The binder covered a largely helical surface on its target, a type II toxin-antitoxin system RelE/ParE family toxin from an unclassified Mesorhizobium. This surface mixed aromatic rings with charged and polar side chains.

The target sequence was: MRLVWTTSAKQDLGEIVTYIWYDSPSAAKRIRERVEKTTRYLRSQPYMGRVGELPDTREAFVPPSYRIVYRISDGTVSILRVLHTSRQWPPGPDAPADESS

The binder, a 122-residue nanobody, began as: QVQLQESGGGSVQAGGSLKLSCAASGRTSSRNAIGWFRQAPGQDREFVATIFWSGGTYYADSVKGRFTISRDNAKNTGYLQMNSLKPEDTAVYYCAAHENDWGSIEPRYQYWGQGTQVTVSS

Computed backbone of the complex, before any changes:
């Protein structure tokens, strides 16, 4: 299947990698590689993730602490978000303002 | 492309406070991280703090608890509130912007301001 990254997912990944980089450049590299590897698996096995909380979405775990929110439509896997597993998703109406560090 | 303009520098006595601003112009749809750096005479440029578009922050150990970075995304402006200032904080302060380049692991600040002088006297 085709693989497409949304602007939001690119933003999520970039911020995660850069944030980790300040503490550990090697850990930042490892997380990026794991996310990229998981998205390659989603191209060939798009239904491997669990059914997501939002309609028409699925979620794939990226060890140790991240998840990919994605959608399958028209022969395309669309990467919607990349999130830390402790972050609330979807955001609730009363979600706390600070959803990162 | 993107131009950065610092303001709010000046002279204060030790223990005082200053608030720096970094206004971005040149219009960008990019969701930049804003960083602050400083350089004292004869010293290498030192990282101070960064704020991501989403609001996450990271501080150098030397300024934690004394400096607070913030941003107003609607105005494309970052701020650095500097409290409990010490003579060691004396430097030219630069704001910088990192375009979110998800192809890169190390943050690369592509855009820099001209700097604003902060002087802290004892």
């Amino acid at each position: 299947m085709r693989l497409v990254w949304t602007t939001s997912a690119k933003q999520d990944l970039g911020e995660i990698v850069t944030y980790i980089w300040y503490d550990s450049p090697s850990a930042a590299k490892r997380i990026r590689e794991r996310v990229e590897k998981t998205t390659r698996y989603l191209r060939s096995q798009p239904y491997m993730g669990r059914v997501g909380e939002l309609p028409d979405t699925r979620e794939a775990f990226v060890p140790p602490s991240y998840r990919i929110v994605y959608r399958i439509s028209d022969g395309t896997v669309s990467i919607l978000r990349v999130l830390h597993t402790s972050r609330q998703w979807p955001p609730g109406p009363d979600a706390p303002a600070d959803e990162s560090s | 492309q993107v131009q950065l303009q610092e303001s709010g520098g000046g002279s204060v006595q030790a223990g005082g406070s200053l608030k720096l601003s970094c206004a971005a112009s040149g219009r960008t749809s990019s969701r930049n991280a804003i960083g602050w750096f400083r350089q004292a005479p004869g010293q290498d440029r030192e990282f101070v703090a960064t704020i991501f578009w989403s609001g996450g922050t990271y501080y150098a150990d030397s300024v934690k608890g004394r400096f607070t970075i913030s941003r107003d995304n609607a105005k494309n402006t970052g701020y650095l509130q500097m409290n409990s200032l010490k003579p060691e904080d004396t430097a030219v302060y630069y704001c910088a912007a990192h375009e979110n380049d998800w192809g890169s692991i190390e943050p690369r600040y592509q855009y820099w301001g001209q700097g604003t002088q902060v002087t802290v006297s004892s």

Residues are numbered sequentially along each chain, not by an antibody scheme. Every structure and every verdict on binding came from computation, not measurement. In each round, a script made one or more replacements in the parent sequence, meaning the best design so far.

Round 1 changed F to W at position 52 in CDR2, and I to D at 105 and P to W at 107 in CDR3. In the predictions, this appeared to compromise binding severely. Binder F52 had rested against target E15, T18 and Y19, I105 against target V17, A28 and K29, and P107 against target T18, W21 and Y22. The variant could not be placed reliably. Two bulky tryptophans may have crowded the helix, but no replacement was tested alone.

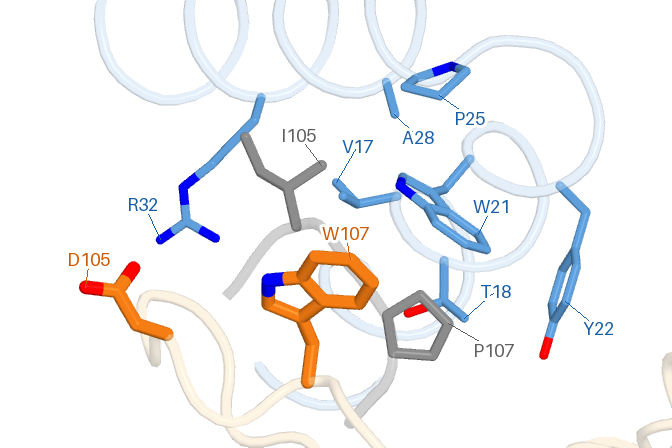
P to W at 107 and I to D at 105 are overlaid on the parent pose near target V17, W21 and Y22, with old side chains gray, new ones orange and target residues blue. The close-ups each come from a single predicted structure, whose polar contacts are dashed; the text counts only contacts that most of the models share.

Round 2 changed R to S at position 31 in CDR1. Predicted engagement of the target waned sharply. The arginine had lain against target Q11, and without it the model found no dependable arrangement. Serine was probably too short to do the same job, and it also lacked the positive charge.

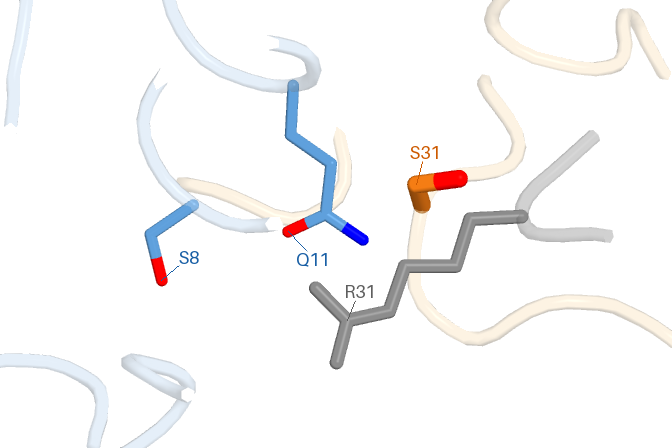
R to S at 31 is shown with target S8 and Q11.

Round 3 changed F to L at position 52, T to K at 57 and Y to F at 109. Bearing these replacements, the binder was predicted to bind less strongly. Leucine kept contact with target Y19 but gave up E15 and T18, while lysine lost the threonine's faint touch on target Y19. Removing the hydroxyl at 109 removed a hydrogen bond to target Y22, and binder N100 stopped packing against target Q11. Any of these losses could have mattered.

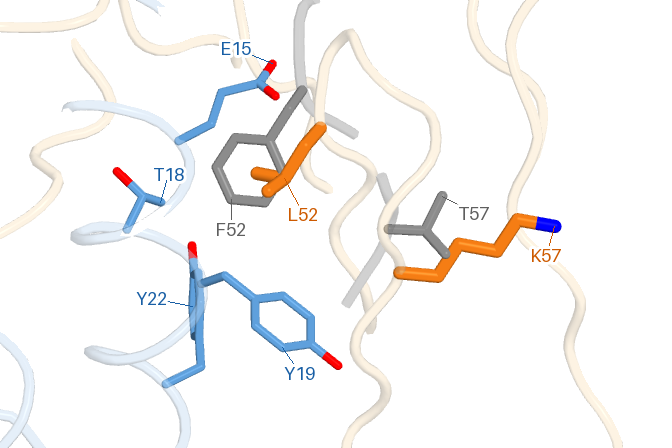
F to L at 52 and T to K at 57 appear beside target E15, T18 and Y19.

Round 4 changed R to N at position 31, G to M at 103 and P to R at 107. Modelled binding appeared to suffer greatly, and no trustworthy complex emerged. Binder G103 had only grazed target R32, whereas P107 had sat against the target's aromatic pair, W21 and Y22. Given round 2, losing binder R31 might have been enough by itself.

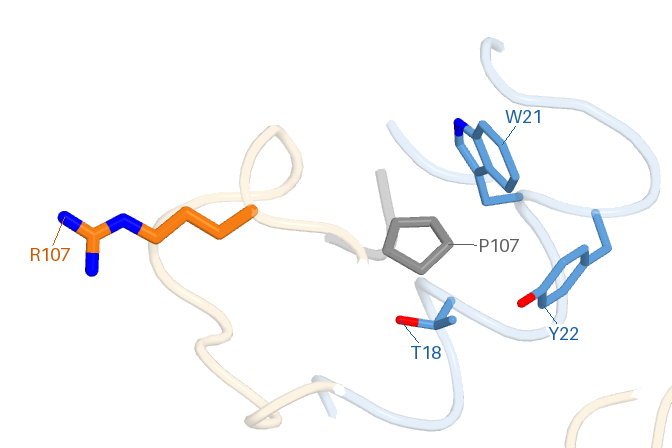
P to R at 107 is overlaid on the parent pose beside target T18, W21 and Y22.

Round 5 changed F to Y at position 52, G to I at 55 and W to Q at 102. Computed engagement fell steeply, leaving the binder's placement uncertain. Binder G55 had no lasting partner, but W102 had covered target W5, K10 and L13. Polar glutamine was plausibly a poor match for that largely nonpolar patch, although its effect could not be separated from the others.

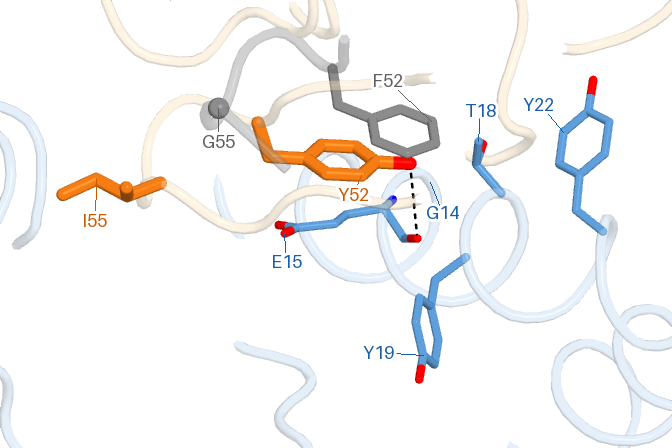
F to Y at 52 and G to I at 55 are shown with target E15, T18 and Y19.

Round 6 changed G to Y at position 56, E to M at 106 and P to L at 107. With these replacements, the binder was expected to bind far less strongly. Binder G56 had made no consistent contact, while E106 and P107 had both leaned on target W21. Altering both may have reshaped CDR3, but there was no reliable structure to check.

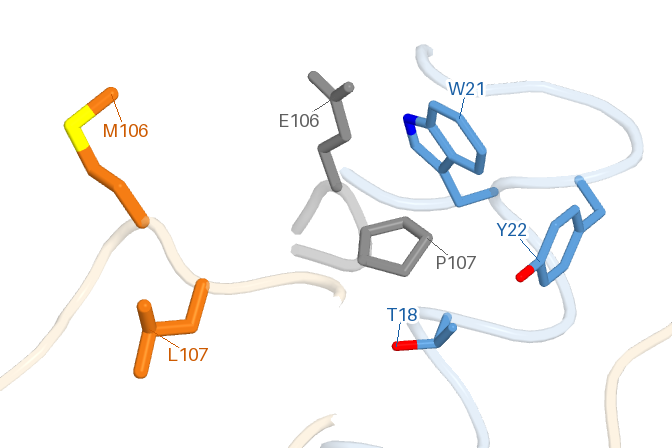
P to L at 107 and E to M at 106 are overlaid on the parent pose near target W21 and Y22.

Round 7 changed G to P at position 56, H to E at 98 and N to V at 100. In the model, this appeared to boost binding, and the variant became the parent sequence. Proline brought a nonpolar ring against target Y19. Valine exchanged the asparagine's hydrogen bond and packing with target Q11 for contact with target G14 and E15. Binder position 98 still only brushed target T18.

Elsewhere, binder R31 gained a hydrogen bond to target Q11 but approached the similarly charged target R81. Binder F52 reached target Y22, while binder Y58 let go of target Y19 and D23. The new nonpolar contacts were a plausible source of the gain, though no single replacement could be credited.

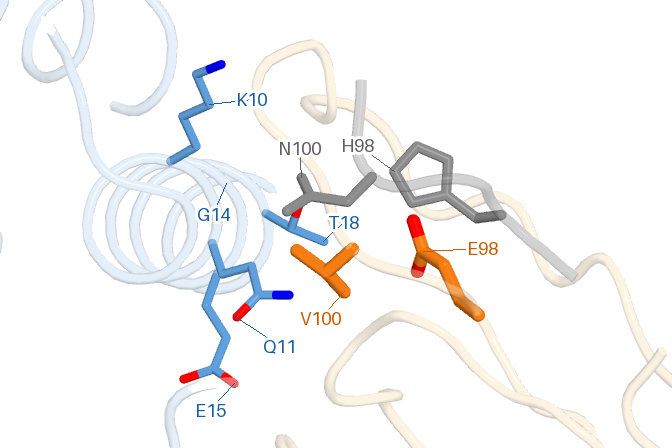
N to V at 100 and H to E at 98 appear with target Q11, G14, E15 and T18.

Round 8 changed F to A at position 52. Predicted engagement waned. The ring had spanned target E15, T18, Y19 and Y22, whereas alanine scarcely reached E15. Binder V100 also lost target E15, and binder S104 lost a backbone hydrogen bond to target R32. New contacts from binder Y58 and I105 apparently could not make up for the missing aromatic surface.

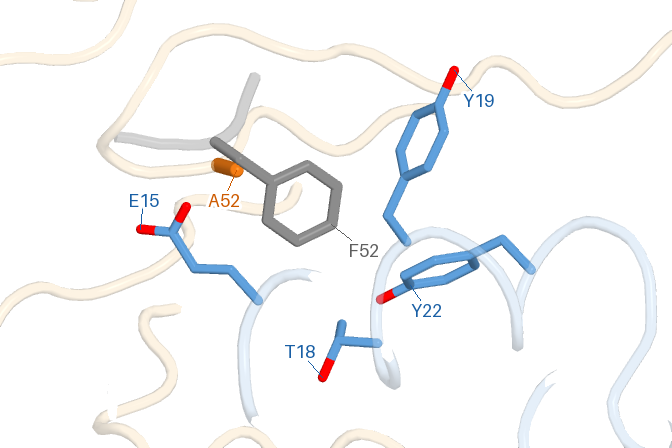
F to A at 52 is shown with target E15, T18, Y19 and Y22.

Round 9 changed S to Q at position 29, R to S at 31 and P to S at 107. Carrying these replacements, the binder was predicted to bind much less strongly and had no convincing placement. Binder S29 had no regular partner, but R31 had been hydrogen-bonded to target Q11 and salt-bridged to target D12. Serine could not supply that charge pairing, and the proline ring at 107 was lost too.

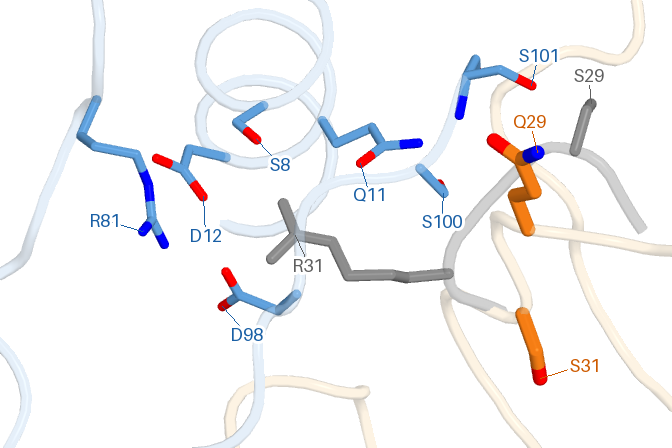
R to S at 31 and S to Q at 29 are overlaid on the parent pose near target Q11, D12 and R81.

Round 10 changed F to Y at position 52. This appeared to strengthen computed binding, and it was carried forward. Tyrosine kept the packing against target E15, T18 and Y19, though not Y22, and added hydrogen bonds to T18 and the backbone of Y19. These probably outweighed the loss of a backbone hydrogen bond between binder S54 and target E15. In hindsight, tyrosine was an unlikely culprit in round 5.

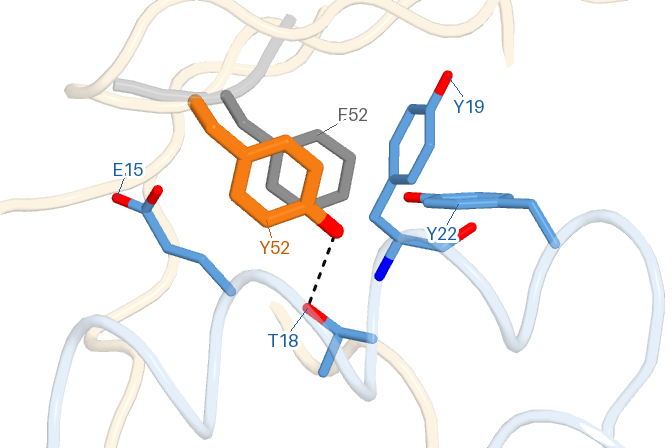
F to Y at 52 appears beside target E15, T18, Y19 and Y22.

Round 11 changed Y back to F at position 52, W to F at 102 and I to E at 105. Predicted engagement intensified, making this the parent sequence. Binder F52 gave up the tyrosine's hydrogen bonds and recovered target Y22. The smaller ring at 102 reached target L13 as well as W5 and K10, and the backbone hydrogen bond to target R32 survived. Glutamate at 105 still lay against target V17 and added a backbone hydrogen bond to target T18.

Binder R31 also regained its salt bridge to target D12, S54 its backbone bond to target E15, and binder S104 settled against target G14. Since tyrosine had just outperformed phenylalanine, the CDR3 pair seemed the likelier source of the gain.

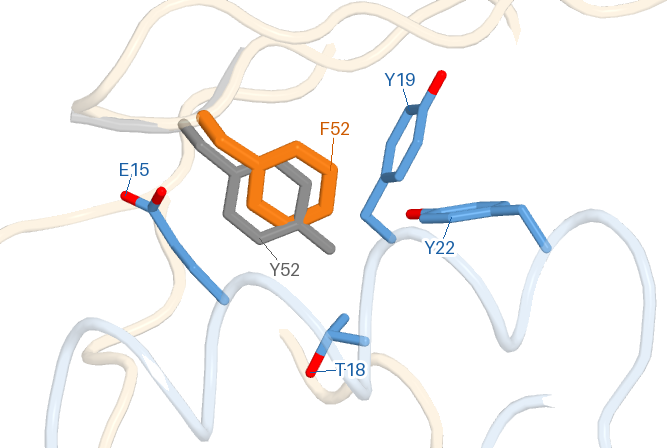
Y to F at 52 is shown with target E15, T18, Y19 and Y22.

Round 12 changed S to M at position 30. Bearing methionine, the binder was predicted to bind far less strongly. Neither residue held a lasting contact with the target. Binder S104 left target G14, while binder E105 picked up target A28, K29 and R32. These shifts did not explain so large a drop.

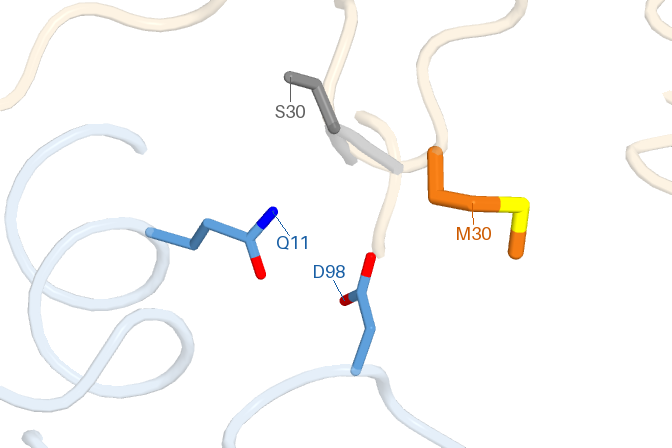
S to M at 30 appears with target Q11 and D98.

Round 13 changed S to T at position 30. This appeared to compromise modelled binding severely. Threonine just skimmed target Q11, binder E105 gained target A28, and binder S104 again left target G14. Serine may have supported the shape of CDR1, but the contacts offered no clear cause.

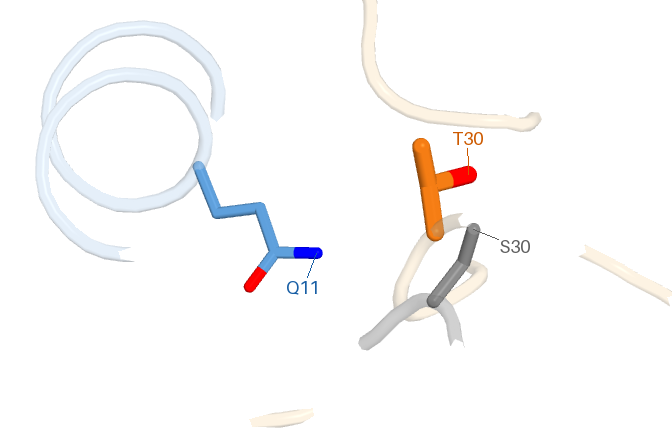
S to T at 30 is shown beside target Q11.

Round 14 changed S to A at position 30, R to Y at 31 and S to G at 54. Computed engagement dropped sharply, with no credible docking. Tyrosine could not reproduce the arginine's salt bridge to target D12, and glycine lacked the hydroxyl that serine had offered target E15. All three replacements remained suspects.

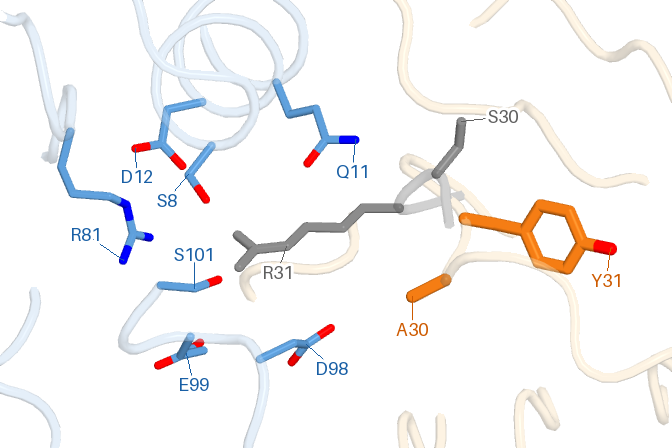
R to Y at 31 and S to A at 30 are overlaid on the parent pose near target Q11, D12 and R81.

Round 15 changed W to R at position 53, E to L at 98 and F to E at 102. So altered, the binder was expected to bind much more weakly, and its position was unresolved. Binder W53 had touched target D98 and made a backbone hydrogen bond to target E15, while binder E98 had hardly met the target. A carboxylate at 102, facing target W5 and L13, was probably costly to strip of water.

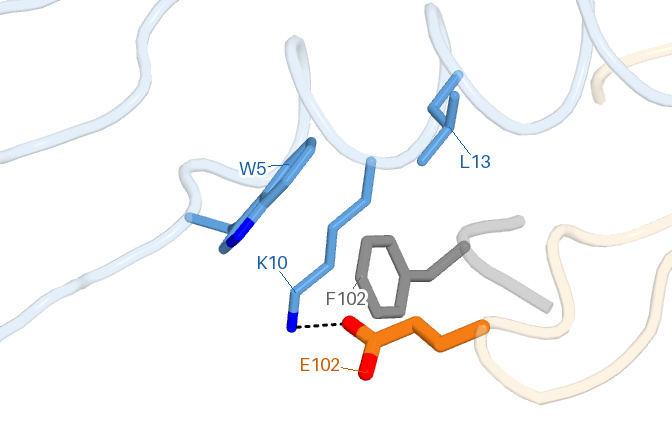
F to E at 102 appears with target W5, K10 and L13.

Round 16 changed F to W at position 52, S to K at 54 and Y to M at 109. Predicted binding appeared badly impaired, and no dependable complex formed in the model. The hydroxyls that had bonded to target E15 and Y22 were both gone. Tryptophan may also have been too large for position 52, although, as in round 1, it came with other changes.

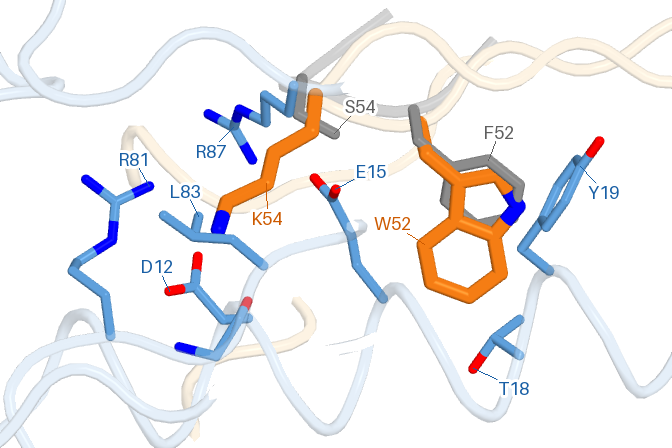
F to W at 52 and S to K at 54 are overlaid on the parent pose near target E15, T18 and Y19.

Round 17 changed P to V at position 56. Modelled engagement waned greatly. Valine still touched target Y19, and binder Y58 recovered its contacts with target Y19 and D23. However, binder R31 lost its salt bridge to target D12, along with its closeness to target R81, and binder F52 lost target Y22. Proline's constrained backbone may therefore have helped position the binder in a way that nonpolar bulk alone could not.

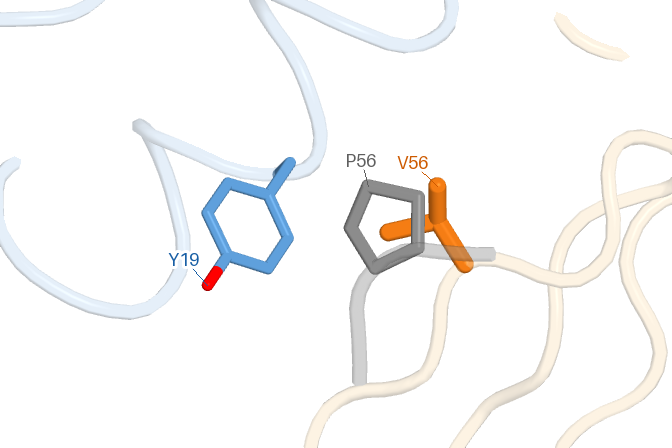
P to V at 56 is shown beside target Y19.

Round 18 changed R to S at position 31, Y to F at 58 and S to D at 104. Bearing these replacements, the binder was predicted to bind far less strongly and could not be docked with confidence. Binder Y58 had bonded to the backbone of target Y22, and S104 had fitted against target G14, where aspartate may have lacked room. Serine at 31 had already been damaging alone.

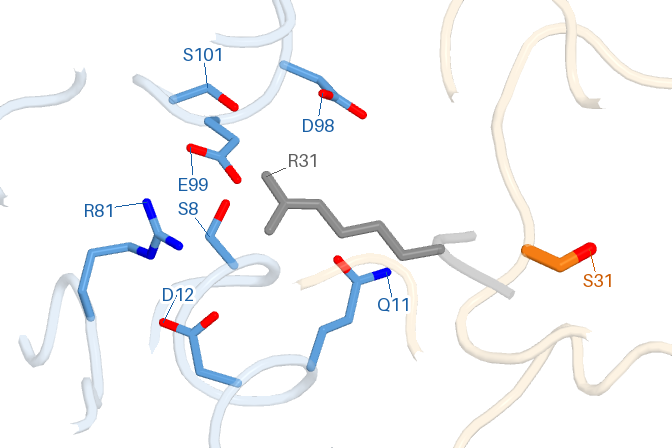
R to S at 31 is overlaid on the parent pose near target Q11, D12 and R81.

Round 19 changed F to W at position 102, E to L at 106 and P to K at 107. In the predictions, binding appeared to deteriorate severely, with no reliable pose. Earlier parent sequences had accommodated tryptophan at 102, so suspicion fell mainly on 106 and 107, which had rested against target W21.

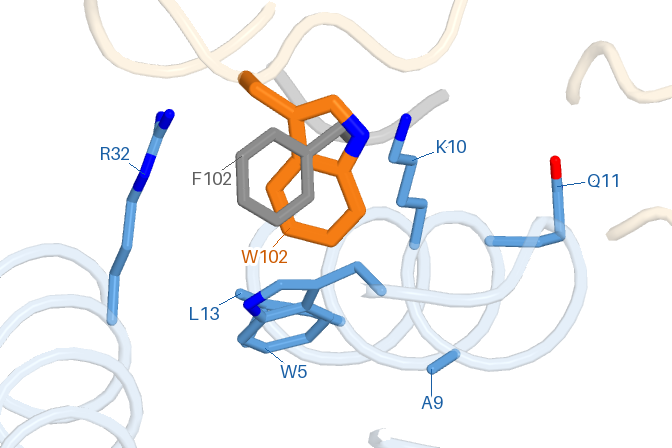
F to W at 102 appears with target W5, K10, L13 and R32.

The best design overall came from round 11: QVQLQESGGGSVQAGGSLKLSCAASGRTSSRNAIGWFRQAPGQDREFVATIFWSGPTYYADSVKGRFTISRDNAKNTGYLQMNSLKPEDTAVYYCAAEEVDFGSEEPRYQYWGQGTQVTVSS

It carried G to P at position 56, H to E at 98, N to V at 100, W to F at 102 and I to E at 105. Its predicted binding was far better than that of the starting design, and its interface was modelled with moderate confidence.

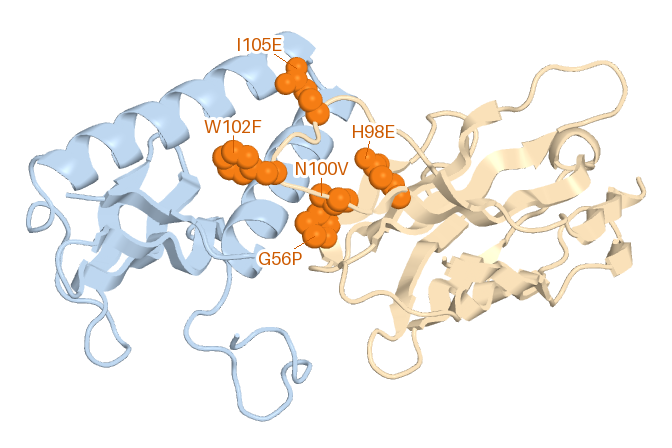
The whole final complex shows the target in pale blue, the binder in pale orange and the side chains that differ from the start as orange spheres.

Taken together, the predictions favored a binder that laid rings along the target helix and secured them with polar contacts. The clearest evidence, from single replacements, supported arginine at 31 beside target Q11 and D12, phenylalanine or tyrosine at 52 across target E15, T18 and Y19, and proline at 56 against target Y19. Serine at 30 was also preferred, for reasons the contacts left unclear.

Evidence from combined replacements was less direct. It favored an aromatic ring at 102 against target W5, K10 and L13, and proline at 107 against target T18, W21 and Y22. It was also consistent with valine at 100, glutamate at 105, and hydroxyls at 54, 58 and 109 for hydrogen bonds to target E15 and Y22. The predictions argued against shrinking position 52, enlarging position 30, or giving up R31 or P56 and, more tentatively, against tryptophan at 52, a polar side chain at 102 or the loss of P107.